# Side-chain requirements for a minibinder against the ribonuclease P protein component

The ribonuclease P protein component poses a mixed chemical problem. Its site is rich in positively charged arginines, yet also offers aromatic and aliphatic surfaces and strand edges, so a partner must reconcile charge, shape and backbone hydrogen bonding.

Target sequence: MNKQPKPLTLTLNKEFRHAYYQGKSCATPYFILYLVRGRTGMRRYGITTSKKLGGAVQRNRARRLLRTAVWALADELPPGKDLVFVARERILSAKSPEVAAALRSALQRVQREPASGVSRRRGKPPAKKAAVPAGSGKEA

Starting binder: GEEEEAEMIVALHELAAERFEDEYEKYGLFLAIDMDVDIKINPKTGKKIYSANSKLFDKNDNKIAEIDLEIEEQ

Predicted starting complex, target first:
């Protein structure tokens, strides 16, 4: 069968869907920010782009704007958290100071809001088996 | 929904970060993951497949690692 290099394919178990994402997010005109449990002593970030932004030039511009904003605010980032960004199309017409201002506001807002409307325990540590290879699930 | 997409996008980031754990340990740096995500429908099951090309960069924009991941909804 065709064994072309395919992405590592995983299935996210429904019972562990919240293992990674605890519901802390903030939308701005330029991006959506997800605040995610990270690793003690680290500040990590991820920048998500998609074909809705256009081609490589547009996606790289979105990345540059978000990286610039992250570095401008590096000392304001919450320790031990990952920041996951999803770029929105409007970022392509933004200037660096606008994106940085949006990030500062989003960081303040996302840290204030509870993960849900009901008090919840902090999420369990990510199960190392929250995602399994496709075809190893219970497909009958 | 929107909540399900958020869960999948965040999972793609965290899974890439797990796969890059050795690089994080080795470089001990504030590293960035760039993800290009695409969403498509598995024609056999009707479920969404979230595909991501994820690249890990250091603070000087040098690519340290790369992985392709897919997550299929259950």
């Amino acid at each position: 069968m065709n064994k072309q290099p395919k992405p590592l394919t995983l299935t996210l178990n429904k019972e562990f869907r919240h293992a990674y994402y605890q519901g802390k997010s903030c939308a701005t005109p330029y991006f959506i920010l997800y605040l995610v449990r990270g690793r003690t002593g680290m500040r990590r970030y991820g920048i998500t782009t998609s074909k809705k932004l256009g081609g490589a030039v547009q996606r790289n511009r979105a990345r540059r704007l978000l990286r610039t904003a992250v570095w401008a605010l590096a000392d304001e980032l919450p320790p031990g958290k990952d920041l996951v960004f999803v770029a929105r199309e409007r970022i392509l017409s933004a200037k660096s100071p606008e994106v940085a201002a949006a990030l500062r506001s989003a960081l303040q807002r996302v840290q204030r809001e509870p993960a849900s409307g009901v008090s919840r325990r902090r999420g369990k540590p990510p199960a190392k088996k929250a995602a399994v290879p496709a075809g190893s699930g219970k497909e009958a | 929904g929107e909540e399900e997409e958020a869960e999948m996008i965040v999972a793609l980031h965290e899974l890439a970060a797990e796969r890059f754990e050795d690089e994080y340990e080795k470089y001990g740096l504030f590293l960035a993951i760039d993800m290009d995500v695409d969403i498509k429908i598995n024609p056999k099951t009707g479920k969404k497949i979230y595909s991501a090309n994820s690249k890990l960069f250091d603070k000087n924009d040098n690519k340290i690692a790369e992985i392709d991941l897919e997550i299929e909804e259950q």

The 74-residue minibinder lays a helix across the target and pairs its first and third strands with target strands. All structures and binding effects here are computed, not measured. Each design is compared with the parent sequence, the best so far, and its swaps are kept only if it ranks higher. Swapped residues belong to the binder and their contact partners to the target; other binder residues are marked as such.

## 1. Position 9

Isoleucine 9, resting against Thr48 and Val86 from the helix, changes to methionine. The design ranks lower. Methionine reaches the same partners, so contacts alone do not explain the loss, though its flexible chain may cost more to immobilize.

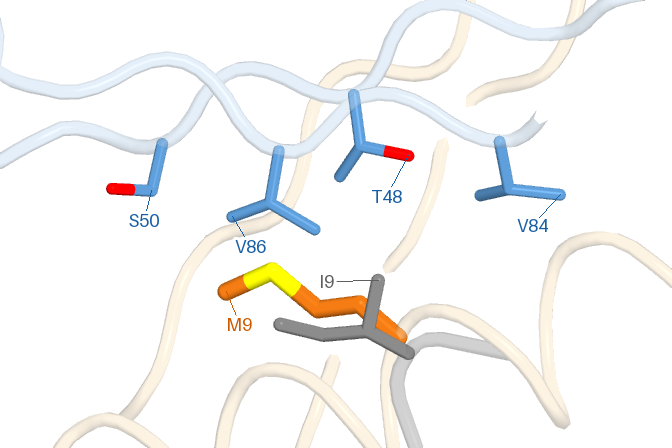
Isoleucine 9 to methionine near Thr48 and Val86, with the old side chain gray, the new one orange and target residues blue. Dashes in these pictures mark polar contacts in a single prediction; a bond that most other predictions lack is treated as absent in the text.

## 2. Position 30

The swap is phenylalanine 30 to tryptophan, in a loop touching Arg43, Tyr45, Val70, Trp71 and Leu77. The ranking is essentially unchanged. The larger ring gains Ala74 but gives up Tyr45 and Val70, apparently an even trade.

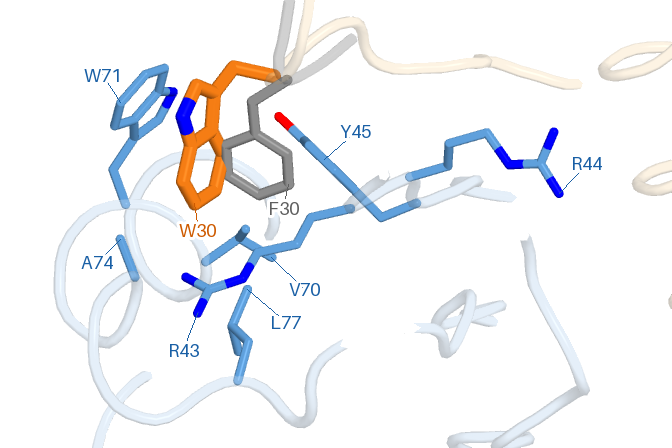
Phenylalanine 30 to tryptophan among target Tyr45, Val70, Trp71 and Ala74.

## 3. Position 32

Alanine 32, which lies against Tyr45 from the first strand, changes to tryptophan. This design is expected to be a far weaker binder. It cannot be placed reliably on the target, which suggests there is no room for so large a ring.

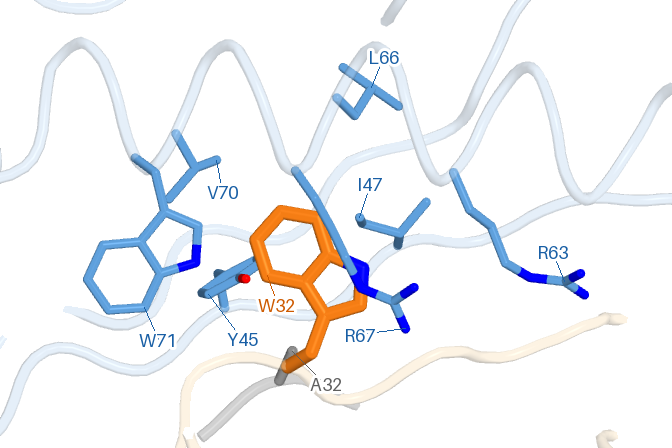
Alanine 32 to tryptophan, overlaid on the parent pose near target Tyr45, Ile47 and Arg67.

## 4. Position 13

Histidine 13 to tyrosine replaces a helix residue that touches Asp82 and Val84 and hydrogen-bonds to the former. The design ranks higher and becomes the parent sequence. Tyrosine keeps those contacts and adds Tyr45 and Gly46, while binder Phe30 gains a backbone hydrogen bond with Arg43. The longer side chain probably fills more space while still satisfying the carboxylate.

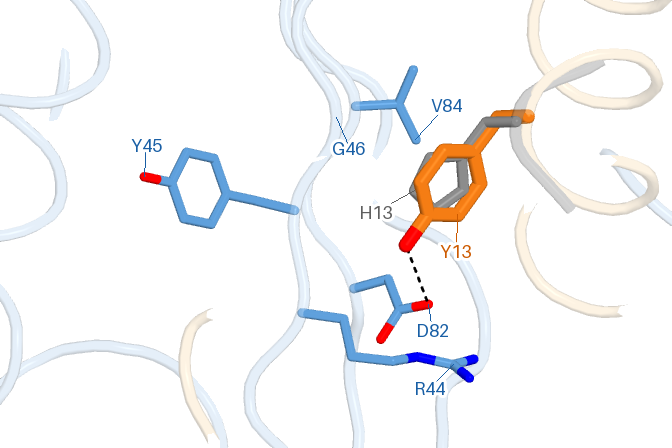
Histidine 13 to tyrosine beside target Tyr45, Gly46, Asp82 and Val84.

## 5. Position 14

Glutamate 14, lying on Tyr20 and Val36, changes to histidine. A stronger binder is expected, and the swap is carried forward. Histidine retains both partners and hydrogen-bonds to the backbone of Arg37. Removing a negative charge near target Asp82 may also help.

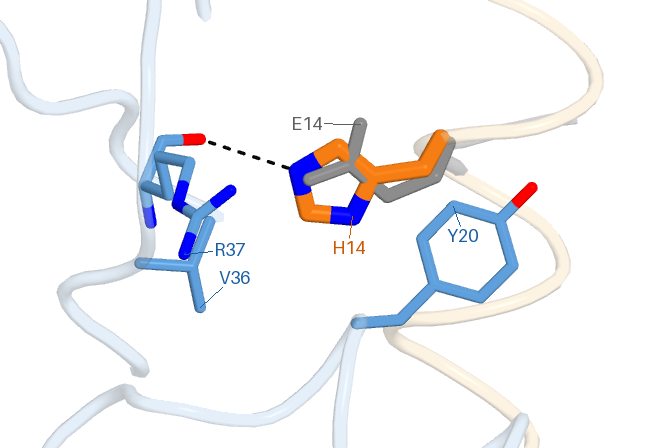
Glutamate 14 to histidine with target Tyr20, Val36 and Arg37.

## 6. Positions 13, 14 and 69

Tyrosine 13 to histidine and histidine 14 to glutamate restore the starting residues facing Asp82 and Tyr20, while leucine 69 to isoleucine alters a third-strand contact with Leu8. The design ranks far lower. Position 13 loses Tyr45 and Gly46, position 14 loses Val36 and Arg37 and puts a like charge near Asp82, and Ile69 only grazes Pro7 and Leu8. The reversions probably contribute, but the share due to Ile69 is unknown.

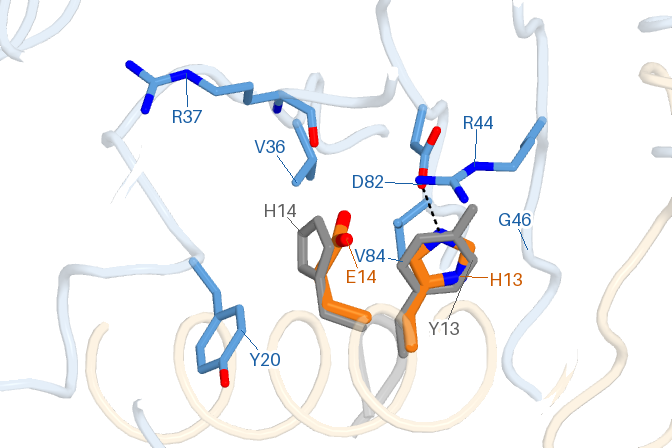
Tyrosine 13 to histidine and histidine 14 to glutamate near target Tyr20, Arg37 and Asp82.

## 7. Position 35

Methionine 35 to leucine alters a first-strand residue that touches Thr48 and pairs its backbone with Ile47 and Thr49. The result is expected to be a weaker binder. These contacts all survive, although binder Glu70 leaves Pro7, so the cause is unclear.

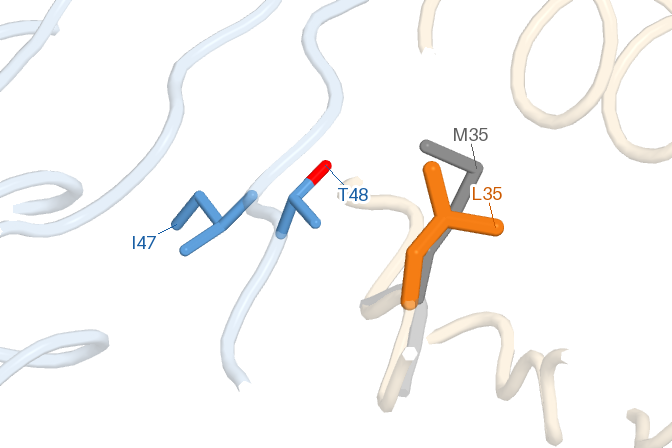
Methionine 35 to leucine beside target Ile47 and Thr48.

## 8. Position 3

Glutamate 3, which just brushes Tyr21 from the start of the helix, changes to aspartate. The design ranks about level with the parent sequence. Aspartate makes no lasting target contact, consistent with a peripheral position.

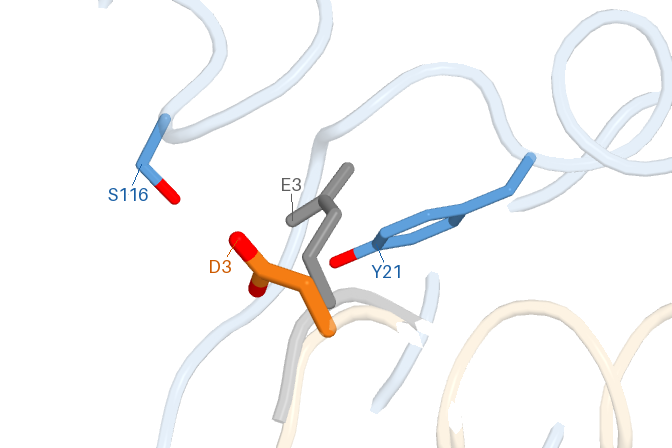
Glutamate 3 to aspartate with target Tyr21 and Ser116.

## 9. Position 17

Alanine 17 to leucine enlarges a helix residue that scarcely reaches Arg44. The design ranks lower. Leucine now presses on Arg44; elsewhere, binder Asp34 gains a salt bridge with Arg67 and binder Met8 loses Arg17. The added bulk may crowd Arg44 or shield its charge from water.

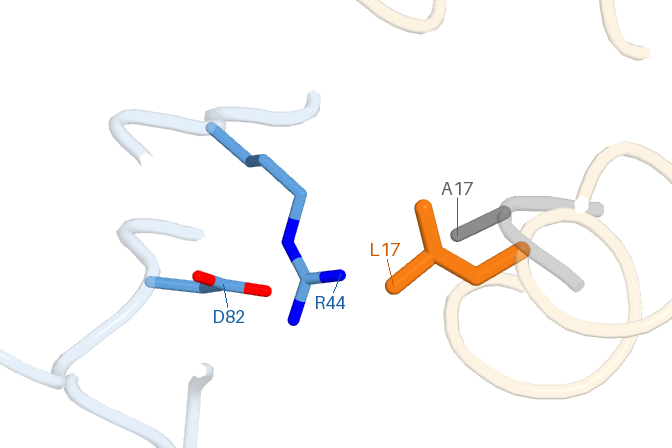
Alanine 17 to leucine near target Arg44 and Asp82.

## 10. Positions 8, 24 and 29

This design combines methionine 8 to glutamate, tyrosine 24 to arginine and leucine 29 to methionine. In the helix, Met8 touches Arg17 and Tyr24 touches Met42 and Arg44; loop residue Leu29 also meets Met42. A weaker binder is expected. Glu8 forms a salt bridge with Arg17 and Arg24 with Asp82, but Arg24 also sits near the positive Arg44, Met29 makes only glancing contacts and the binder shifts. Repulsion and lost packing may outweigh the new bridges.

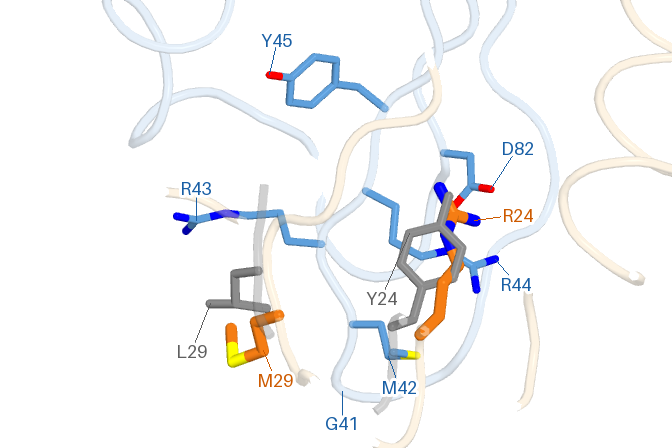
Tyrosine 24 to arginine and leucine 29 to methionine near target Met42, Arg44 and Asp82.

## 11. Position 13

Tyrosine 13, in contact with Tyr45, Gly46, Asp82 and Val84, changes to isoleucine. The design ranks far lower. Isoleucine touches Gly46, Thr48 and Val84 but loses Tyr45 and the Asp82 hydrogen bond, suggesting that hydrophobicity alone is insufficient here.

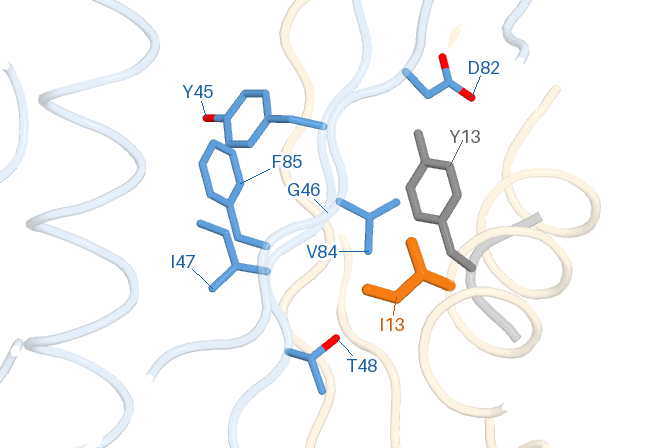
Tyrosine 13 to isoleucine among target Gly46, Thr48, Asp82 and Val84.

## 12. Positions 9, 21 and 25

The helix receives three swaps: isoleucine 9 to alanine, glutamate 21 to valine and glutamate 25 to lysine. Ile9 touches Thr48 and Val86, and both glutamates form salt bridges with Arg39. The design is expected to be a much weaker binder. Ala9 keeps only Thr48, Val21 rests on Arg39 and Lys25 on Met42. Reduced packing and a more positive helix could both matter, despite new salt bridges elsewhere.

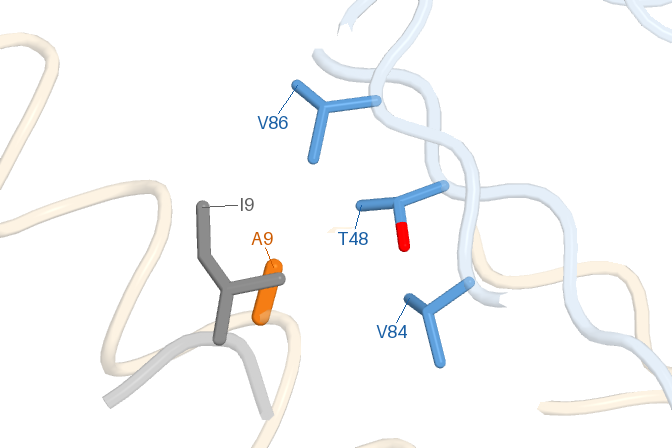
Isoleucine 9 to alanine with target Thr48, Val84 and Val86.

## 13. Position 9

Isoleucine 9 to proline changes the same contact with Thr48 and Val86. This design ranks far lower. Proline keeps both partners, but binder Met8 loses Arg17 and binder His14 loses its bond to Arg37. Lacking a backbone amide hydrogen, proline probably distorts the helix.

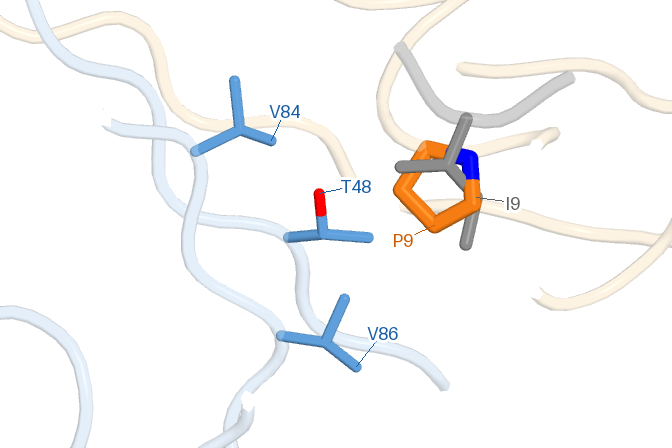
Isoleucine 9 to proline with target Thr48, Val84 and Val86.

## 14. Position 6

Alanine 6, tucked against Tyr21 and Tyr34 from the helix, changes to serine. Predicted binding stays about the same. Serine keeps both contacts and hydrogen-bonds to Tyr34, a gain perhaps offset by the lost bond between binder His14 and Arg37.

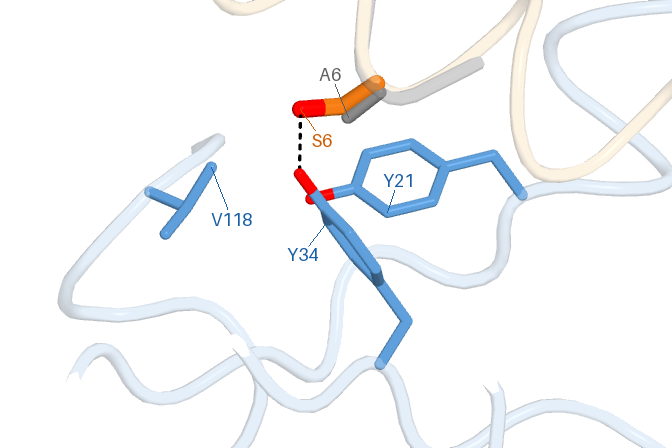
Alanine 6 to serine beside target Tyr21 and Tyr34.

## 15. Positions 29, 32 and 59

Leucine 29 to aspartate, alanine 32 to serine and lysine 59 to glutamate replace residues touching Met42, Tyr45 and Trp71, respectively. The design ranks higher, and all three swaps enter the parent sequence. Asp29 forms a salt bridge with Arg43, while Ser32 and Glu59 keep the earlier partners. More acidic loops plausibly suit this arginine-rich surface, but no single swap can be credited.

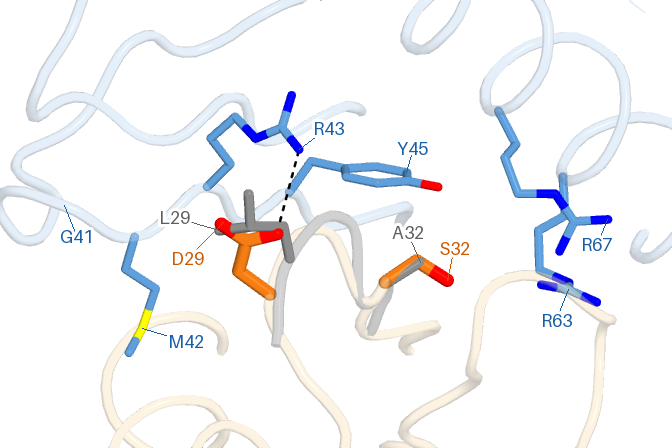
Leucine 29 to aspartate and alanine 32 to serine near target Met42, Arg43 and Tyr45.

## 16. Positions 4, 13 and 24

The swaps are glutamate 4 to tyrosine, tyrosine 13 to serine and tyrosine 24 to aspartate. Glu4 forms a salt bridge with Arg17, Tyr13 now touches Val36 alongside its earlier partners, and Tyr24 covers Met42 and Arg44. A far weaker binder is expected. No dependable arrangement of the complex emerges, possibly because two aromatic contacts and a charge pair are removed together.

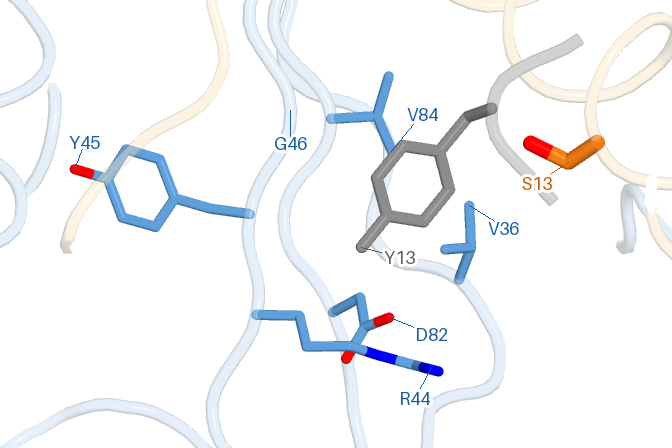
Tyrosine 13 to serine, overlaid on the parent pose near target Tyr45, Asp82 and Val84.

## 17. Position 13

Tyrosine 13 to glycine replaces the side chain that meets Val36, Tyr45, Gly46, Asp82 and Val84. The design ranks far lower. Glycine holds no persistent contact, and binder Phe30 loses its backbone bond with Arg43. An unfilled space and a more flexible helix are the likely causes.

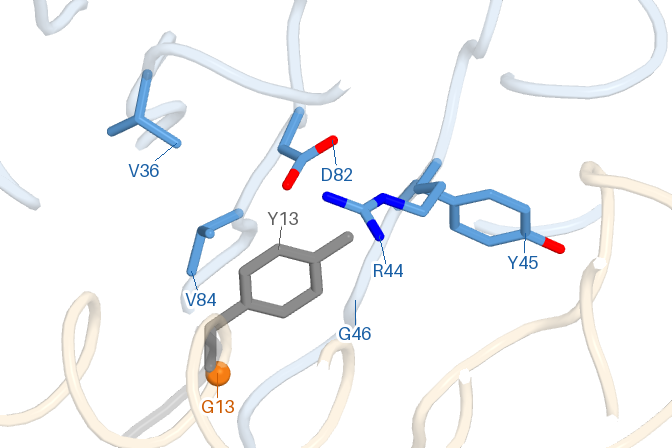
Tyrosine 13 to glycine among target Val36, Tyr45, Asp82 and Val84.

## 18. Position 65

Alanine 65, a third-strand residue with no regular target partner, changes to glutamine. The ranking hardly moves. Glutamine finds no consistent partner either, so this side chain probably lies outside the interface.

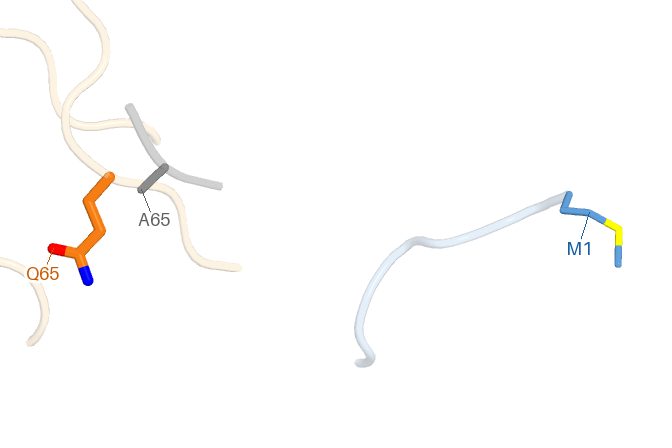
Alanine 65 to glutamine with target Met1.

## 19. Position 30

Phenylalanine 30 changes to glutamate. In the parent sequence it touches Arg43, Tyr45, Val70, Trp71, Ala74 and Leu77, and its backbone bonds to Arg43. The design is expected to be a weaker binder. Glutamate retains only Trp71, presumably because a carboxylate suits this largely nonpolar patch poorly.

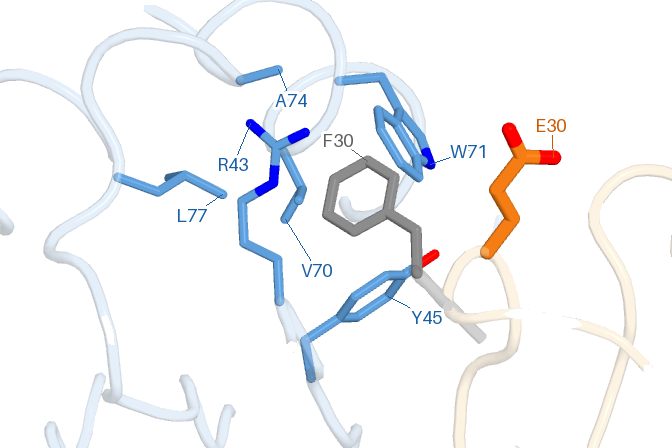
Phenylalanine 30 to glutamate among target Tyr45, Val70, Trp71 and Leu77.

## What the target wants from a binder

The best overall is design 15, which ranks far higher than the start. It carries histidine 13 to tyrosine, glutamate 14 to histidine, leucine 29 to aspartate, alanine 32 to serine and lysine 59 to glutamate.

Final sequence: GEEEEAEMIVALYHLAAERFEDEYEKYGDFLSIDMDVDIKINPKTGKKIYSANSKLFDENDNKIAEIDLEIEEQ

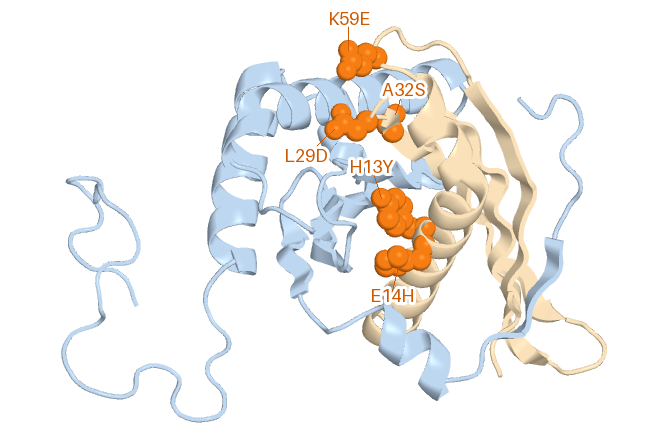
The final complex, with the target pale blue, the binder pale orange and side chains that differ from the start as orange spheres.

On the binder's helix, the predictions favor tyrosine at position 13, where it combines ring packing with a hydrogen bond to target Asp82; histidine, isoleucine and glycine all rank lower. They also favor histidine over glutamate at 14, isoleucine at 9 and a small residue at 17.

Beyond the helix, they favor an aromatic ring at binder position 30, a small side chain at 32 and methionine over leucine at 35. Acidic residues at 29 and 59 are supported only as a group with serine at 32. The modelled interface also rests on backbone pairing, from binder positions 33, 35 and 37 to target Tyr45, Ile47 and Thr49, and from 68, 70 and 72 to target Leu8 and Leu10. The swaps tried at 3, 6 and 65 matter little.

The predictions argue against proline at binder position 9, bulk at 17 or 32, a carboxylate at 30 and, less certainly, added positive charge near the target's arginines.